Designing a minibinder for an SMP-30/gluconolactonase/LRE family protein

The binder covers a surface made mostly of loops, where exposed nonpolar side chains lie among charged groups and accessible backbone. This surface belongs to an SMP-30/gluconolactonase/LRE family protein from unclassified Caldilineaceae, and the sequence used may be a single domain of it.

Target sequence: MDGNGRFERIFRSPYAVPNGIAACPDGVWVVDQITDRVALVSLDTPNDYQVTHFLKDYPSDSSNTSGLSWHDGDLWLAANGSSDLWRPSREQDARKGAGEVLRMDTDTGELKERRLLPGGGGTHGIEVDCRDPDYIWLSTLSRQTLSRVRIADWSVNSTIPLQHDRSHGLVSTEEALWIVYTNERTIVETDPDTGEPGRTINIPDDMPQPHGMTRQGADFLYCDATSGWIVRVHDVIDG

Starting binder, 71 residues: SLYNKYAQEHPKAYELAKEMYSKFKELDRVYGDGERANKLKEEMIALRKKILKEVNLDEFAQLHIEAFLAA

Predicted starting complex, target first:
């Protein structure tokens, strides 16, 4: 990503540990690992580096929620179920190490769908396929893969490898999957059919660490679960 | 601080929340399986248990928000 990978801190999340983020027409959804709540934040609040308000928020019906994807009025949540770290496990949580996916109506907060992560092993990454919204991409951490899953019957359509073990955010574009590798501090353009890497965005050492990621127009937004910052990566996708 | 209501109402739980957040930042830095990471997780769970003796889960979340914003 030559010449236009400029990084801008835009706000600190209204909750302490933002691990997943998803843009929508009304703003940005951010999920907090401490409370397992998702909050909608407006990006029209200029010069407010510590966001103290949100438009609305809802509880996730799972624990240890780490990834978000918004599509057509629904918020998809990738959750590891109980980790027993931030809060006590709940009866409905997936077993530790399994992982699960929730689908929530963003207008009502109602749970529409709950699915187990195919193959188990925990998940951080979720992204509705930009090329075909009948499919959704899910990371499988212990297997170090991304699975393309058909939403209608939850069958695995295909898999590709992840290059590193600690991945979080995913962005699907017409041309690629862009994958966050948190320890490497990179965002890597990846062929969705083969898993072959392409261009790499390197996050400068003085910028927040990348966890969840979403697309807004030509830009990417990522969140940092350790600092609470939301960062805009300018002009990644040529319009 | 813009957020200090729950810190004033629950000062002991607030100090524990700050300590728990500090341990989380260290845990993220030592990601992976290891004796240090597991010890940090045990310490965080112990702190959470102390906090939840005084406050409910909603108050716990607000204390962490206040501790986070103070950091």
């Amino acid at each position: 990503m030559d010449g236009n990978g400029r990084f801008e801190r835009i706000f600190r999340s209204p909750y302490a540990v933002p691990n997943g983020i998803a843009a929508c027409p009304d703003g940005v959804w951010v999920v907090d690992q401490i409370t397992d709540r998702v909050a909608l934040v407006s990006l029209d609040t200029p010069n407010d580096y510590q966001v103290t308000h949100f438009l609305k928020d809802y509880p996730s019906d799972s624990s240890n929620t780490s990834g978000l994807s918004w599509h057509d009025g629904d918020l998809w949540l990738a959750a590891n179920g109980s980790s027993d770290l931030w809060r006590p496990s709940r009866e409905q949580d997936a077993r530790k190490g399994a992982g699960e996916v929730l689908r929530m109506d963003t207008d009502t907060g109602e749970l529409k769908e709950r699915r187990l992560l195919p193959g188990g092993g925990g998940t951080h990454g979720i992204e509705v396929d930009c090329r075909d919204p009948d499919y959704i991409w899910l990371s499988t951490l212990s297997r170090q893969t991304l699975s393309r899953v058909r939403i209608a019957d939850w069958s695995v359509n295909s898999t590709i490898p992840l290059q590193h073990d600690r991945s979080h955010g995913l962005v699907s574009t017409e041309e690629a999957l862009w994958i966050v590798y948190t320890n490497e501090r990179t965002i890597v353009e990846t062929d969705p059919d083969t898993g072959e890497p392409g261009r790499t965005i390197n996050i400068p050492d003085d910028m927040p660490q990348p966890h969840g990621m979403t697309r807004q127009g030509a830009d990417f937004l990522y969140c940092d679960a350790t600092s609470g910052w939301i960062v805009r990566v300018h002009d990644v996708i040529d319009g | 601080s813009l957020y200090n209501k729950y810190a004033q109402e629950h000062p002991k739980a607030y100090e524990l929340a700050k300590e728990m957040y500090s341990k989380f930042k260290e845990l993220d830095r030592v990601y992976g399986d290891g004796e240090r990471a597991n010890k940090l997780k045990e310490e965080m769970i112990a702190l959470r248990k102390k906090i939840l003796k005084e406050v409910n889960l909603d108050e716990f979340a607000q204390l962490h928000i206040e501790a986070f914003l103070a950091a």

All structures and changes in binding described here come from computation, not experiment.

At the start, the binder's M20, F24, M44 and F60 gather around the target's W86. Helix 2 of the binder also reaches the target's R166 and T226, helix 3 follows the loop from D84 to P88, and helix 4 runs from I34 and T35 toward R12. Each round alters the reference, meaning the best design so far, and is judged against it. Substitutions always refer to the binder.

In round 1, what does R48D do in helix 3? Result: the variant ranks lower. The binder's R48 forms a salt bridge with the target's D84, hydrogen bonds to the backbone of D84 and L85, and lies against R87 and P88. With aspartate, no reliable binding mode emerges. A short acid cannot donate those bonds and may repel D84.

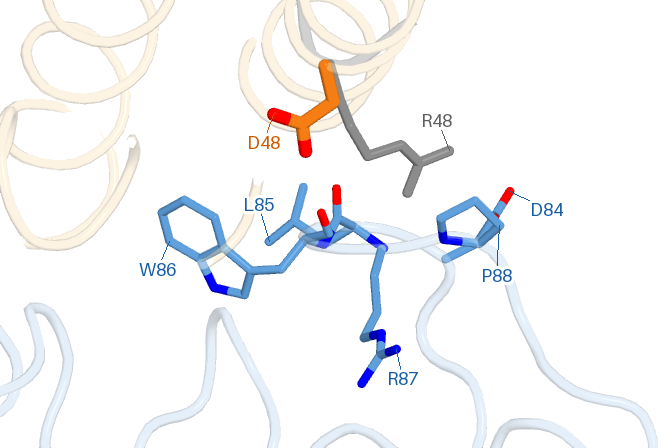
R48D laid onto the earlier design's pose beside target residues D84 to P88, with the old side chain gray, the new one orange and the target's residues blue. These views use one predicted model apiece and draw its polar contacts as dashes; the text counts only contacts that most of the models share.

Round 2 tries R48K: how does lysine compare with arginine? Result: it ranks far lower. The positive charge remains, yet the binder cannot be placed with confidence. Charge alone appears insufficient, perhaps because arginine's broad, flat tip can reach several acceptors on the target's loop at once.

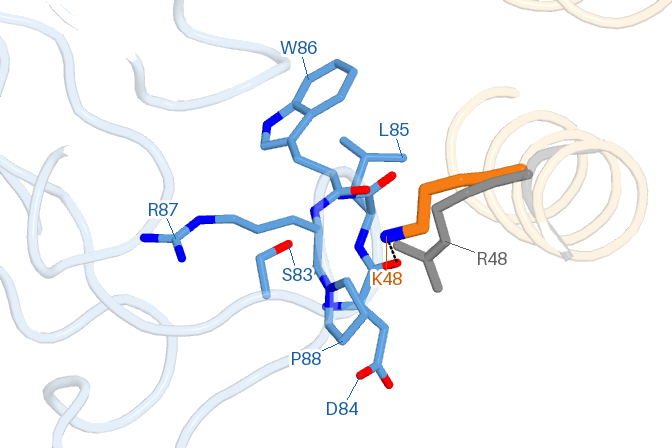
R48K with target residues S83 to P88.

What happens in round 3, with K41N in helix 3 and L69F in helix 4? Result: the pair is predicted to destabilize the complex greatly. In the reference, K41 rests on the target's L85, while L69 only grazes R12 and Q50. The variant's position is uncertain, and neither the shorter side chain nor the bulkier one can be singled out as the cause.

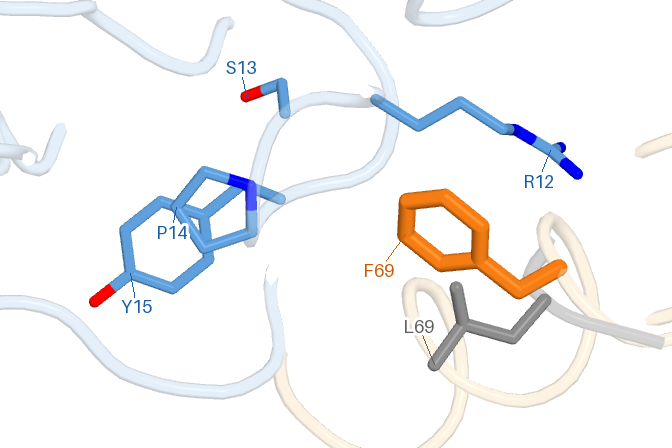
L69F superimposed on the earlier pose, near target residues R12 to Y15.

How do Y31F, in a loop, and A61F, in helix 4, fare in round 4? Result: together they rank much lower. The binder's Y31 lies against the target's R166, and A61 against T35. Losing a hydroxyl at the first site or crowding the second could be responsible, but there is no dependable model of the complex to tell which.

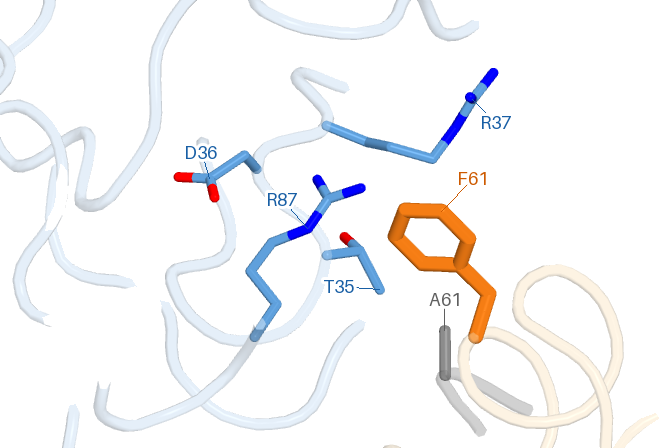
A61F overlaid on the earlier pose, with target residues T35, D36, R37 and R87.

What does round 5 make of R48M? Result: a large destabilization of the complex is predicted, with no clear docking arrangement. Methionine is long and flexible but offers neither a charge for the target's D84 nor donors for the nearby backbone. Length alone does not seem to replace arginine.

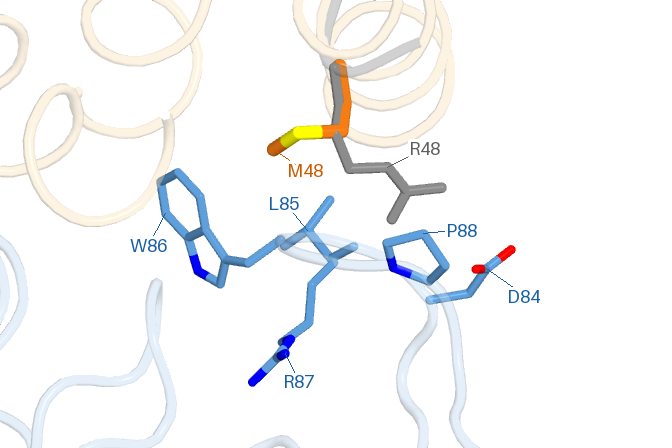
R48M set onto the earlier pose, alongside target residues D84 to P88.

Round 6 brings A61R: what follows? Result: the design ranks far below the reference. Alanine sits against the target's T35, whereas the arginine variant has no trustworthy placement. The position may have little room for a large side chain, which would also fit round 4.

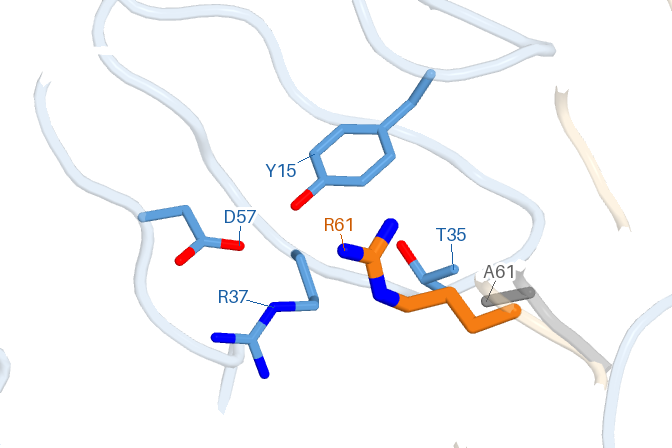
A61R placed on the earlier pose, among target residues Y15, T35, R37 and D57.

And R48Y, in round 7? Result: it too ranks far lower, and how it would dock is unresolved. Tyrosine can donate a hydrogen bond, but its rigid, uncharged ring probably cannot reproduce arginine's fit along the target's D84 to P88 loop.

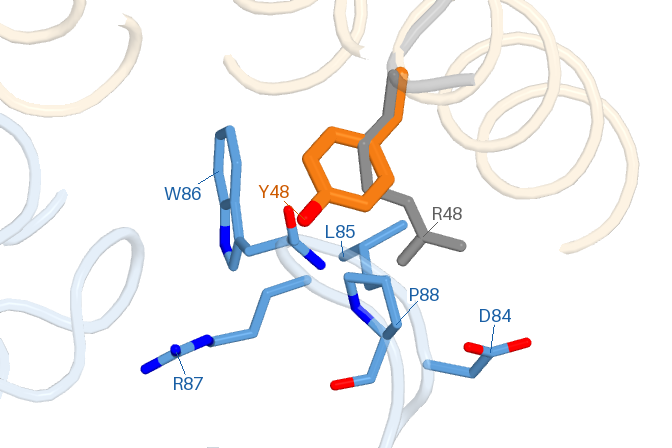
R48Y mapped onto the earlier pose, next to target residues D84 to P88.

What is the effect of I45P, within helix 3, in round 8? Result: the ranking is essentially unchanged, so the reference stays. Isoleucine only brushes the target's D84 and L85, while proline settles against D84. The binder's K41 leaves L85, and R48 loses its salt bridge and its bond to the L85 backbone but gains one to the W86 backbone. Proline usually strains a helix, yet it is tolerated here. The result also suggests that arginine's value extends beyond its salt bridge.

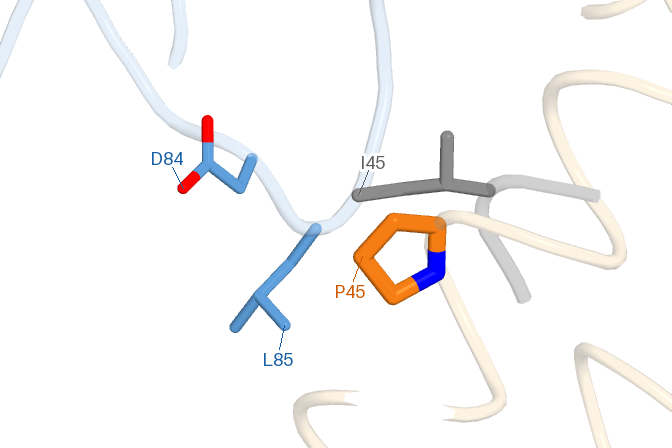
I45P with target residues D84 and L85.

Round 9 combines R48E with F68W in helix 4: how does the pair compare? Result: it is predicted to destabilize the complex severely, and no convincing binding mode appears. The binder's F68 touches the target's R12, Y15, A16 and G228, and its backbone hydrogen bonds to R12. Since replacing R48 is costly on its own, this round says little about tryptophan.

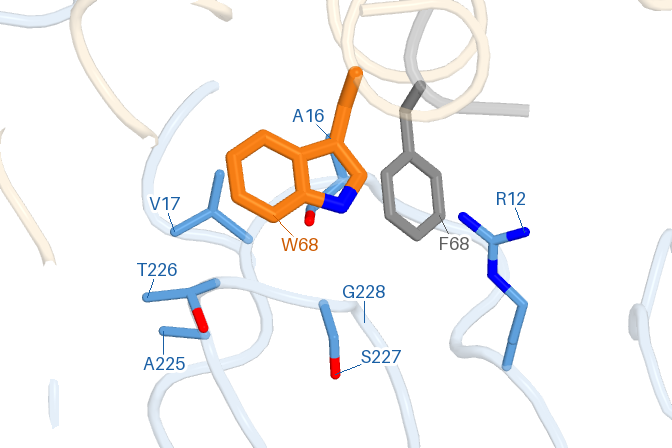
F68W on the earlier pose, with target residues R12, A16, V17 and A225 to G228.

What do L57I and D58E, both in helix 4, do in round 10? Result: the design ranks far higher and becomes the reference, with both substitutions carried forward. L57 only skims the target's R87 and P88, whereas I57 packs against I34. D58 has no lasting contact, and E58 just reaches T35.

The binder's neighbouring contacts shift too. A61 moves from the target's T35 to I34, and H64 adds A16 and V17, while F24 leaves V17 and K41 leaves L85. Helix 4 plausibly sits better on this nonpolar patch, although the gain cannot be assigned to either substitution alone.

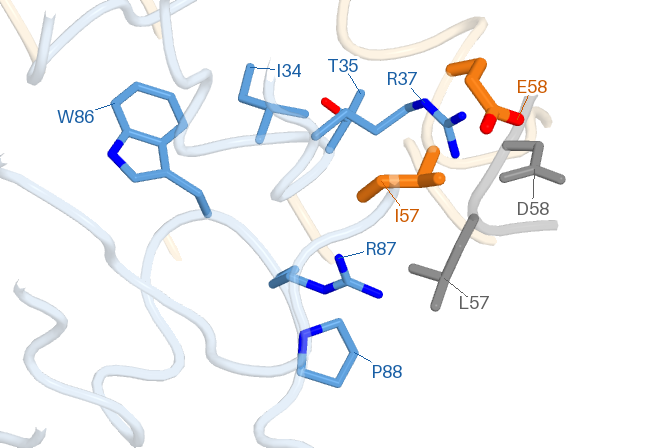
L57I and D58E with target residues I34, T35, R37 and W86 to P88.

In round 11, what comes of D28S in helix 2 together with R48D? Result: the variant ranks far beneath the new reference and has no well-defined position. There, the binder's D28 makes a salt bridge with the target's R166 and a hydrogen bond to Q209. The pair removes the charged partners of both R166 and D84, but the share due to D28S is unknown.

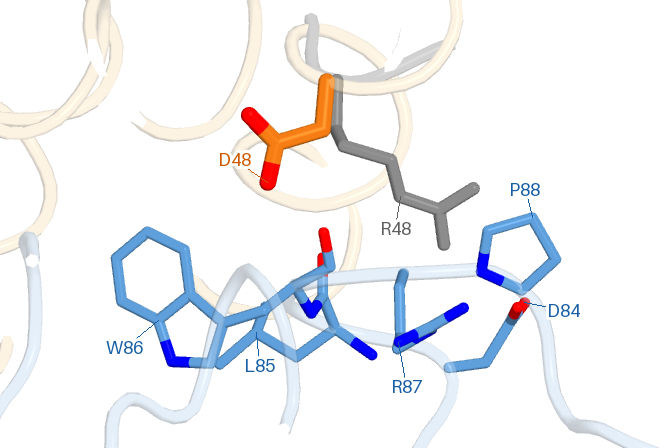
R48D superimposed on the earlier pose, facing target residues D84 to P88.

How does F24T, in helix 2, perform in round 12? Result: it is predicted to destabilize the complex greatly. The binder's phenylalanine spans the target's W86, A225 and T226, and with threonine the docking becomes uncertain. A small, polar side chain probably leaves that space unfilled, and its branched shape is also less suited to a helix.

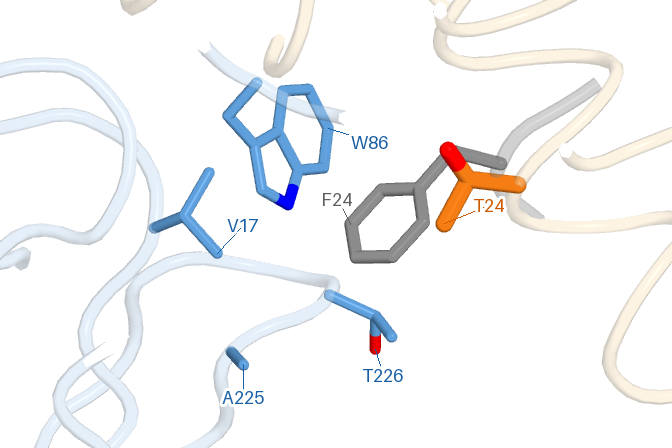
F24T overlaid on the earlier pose, with target residues V17, W86, A225 and T226.

What does F68R do in round 13? Result: it is predicted to stabilize the complex, and it is kept in the new reference. Phenylalanine at this stage rests on the target's R12 and S227. Arginine lies against S227 and G228 and hydrogen bonds to the backbone of A16 and S227. Elsewhere, the binder's D28 gains a bond to T226, and I57 reaches R87. The new bonds apparently outweigh any repulsion from the target's nearby R12.

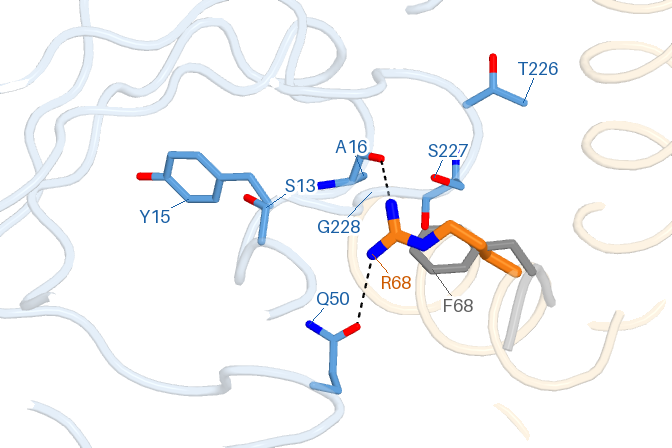
F68R with target residues S13, Y15, A16, Q50 and T226 to G228.

Round 14 tests H64F in helix 4: does the ranking move? Result: it stays about level, and H64 is retained. Both rings touch the target's A16, V17, I34 and W86. This suggests that filling the space with a ring matters more than the ring's polarity.

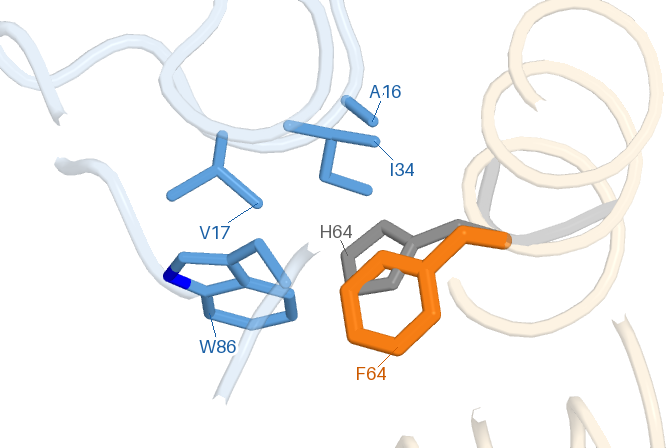
H64F with target residues A16, V17, I34 and W86.

What about R48I with I65F, in helix 4, in round 15? Result: the design ranks lower. The binder's I48 packs against the target's L85 and W86 but makes none of arginine's polar bonds. Position 65 trades the target's Y15 and A16 for P14 and Q50, and the binder's L69 loses R12. The missing arginine is a likely contributor, though the two effects cannot be separated.

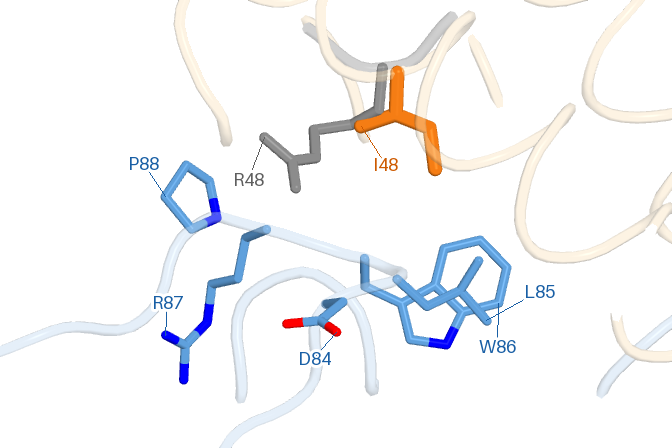
R48I with target residues D84 to P88.

Where does M44E, in helix 3, land in round 16? Result: it ranks far lower, with no credible bound arrangement. Methionine covers the target's L85 and W86. Glutamate would put a charge against those nonpolar side chains, probably giving up water without gaining a partner.

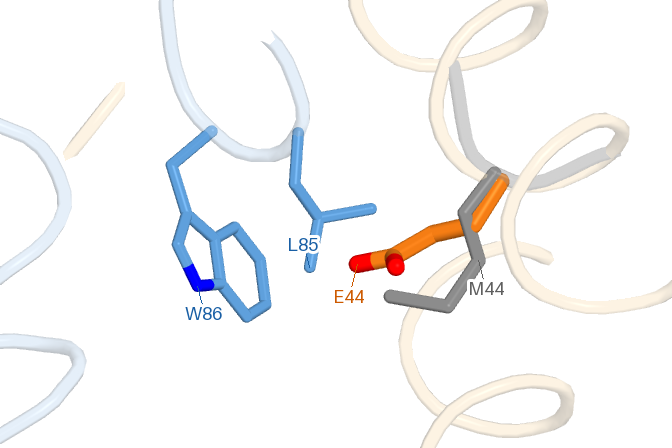
M44E set onto the earlier pose, beside target residues L85 and W86.

In round 17, what changes with L69N? Result: the design ranks about the same, so leucine stays. L69 leans on the target's R12 and Y49, while asparagine hydrogen bonds to R12. A polar contact seems a roughly even exchange for packing here.

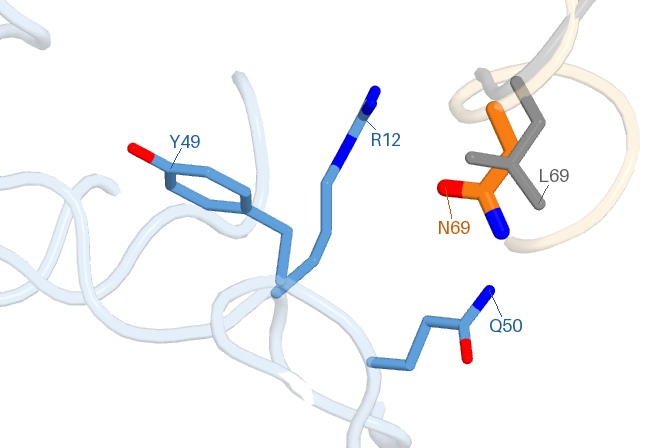
L69N with target residues R12, Y49 and Q50.

How do R48L and L52F, both in helix 3, fare in round 18? Result: the prediction is a much less stable complex, with no firm placement for the binder. Leucine cannot supply arginine's bonds to the target's loop, and phenylalanine adds bulk where the binder's L52 meets P88. The cost of L52F alone remains unknown.

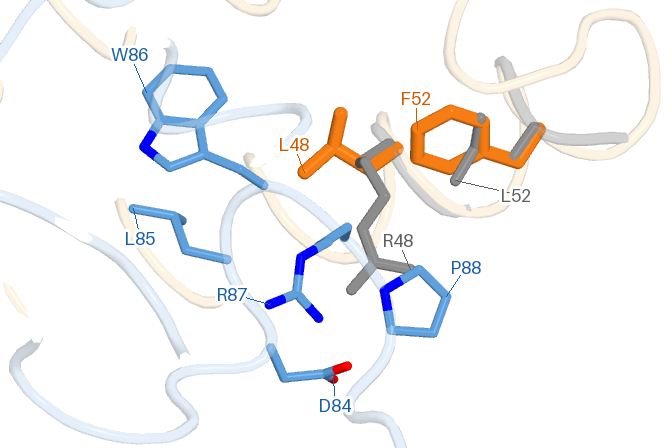
R48L and L52F placed on the earlier pose, along target residues D84 to P88.

The best design overall is the one from round 13, carrying L57I, D58E and F68R. It ranks far higher than the start, and its interface is predicted with confidence.

Final binder: SLYNKYAQEHPKAYELAKEMYSKFKELDRVYGDGERANKLKEEMIALRKKILKEVNIEEFAQLHIEARLAA

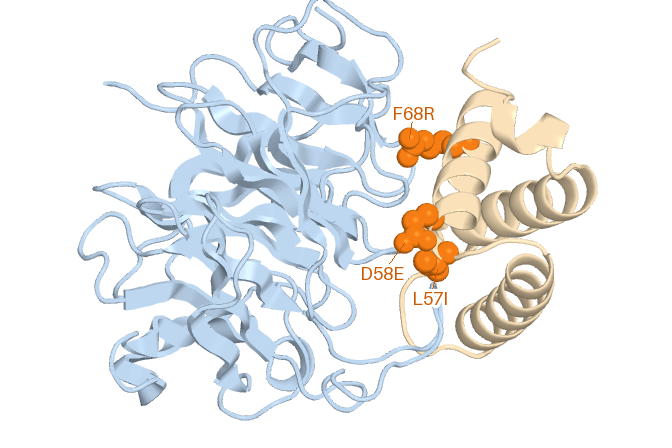
The whole final complex, with the target pale blue, the binder pale orange and the side chains that differ from the start as orange spheres.

The predictions favor a binder that surrounds the target's W86 with nonpolar side chains and hydrogen bonds to exposed backbone on either side. They favor an aromatic ring at binder position 24 and methionine at 44, with M20 and F60 completing the cluster in the models. Arginine is preferred at 48, for the D84 to P88 loop, and at 68, for the backbone of A16 and S227. Around the target's I34, the favored combination is I57 with E58, a small residue at 61, and histidine or phenylalanine at 64. The binder's D28 pairs with the target's R166, though its importance is not tested alone, while positions 45 and 69 allow some variation. The changes predicted to be worth avoiding are replacing R48, even with lysine, a small polar residue at 24, an acid at 44 and a large side chain at 61.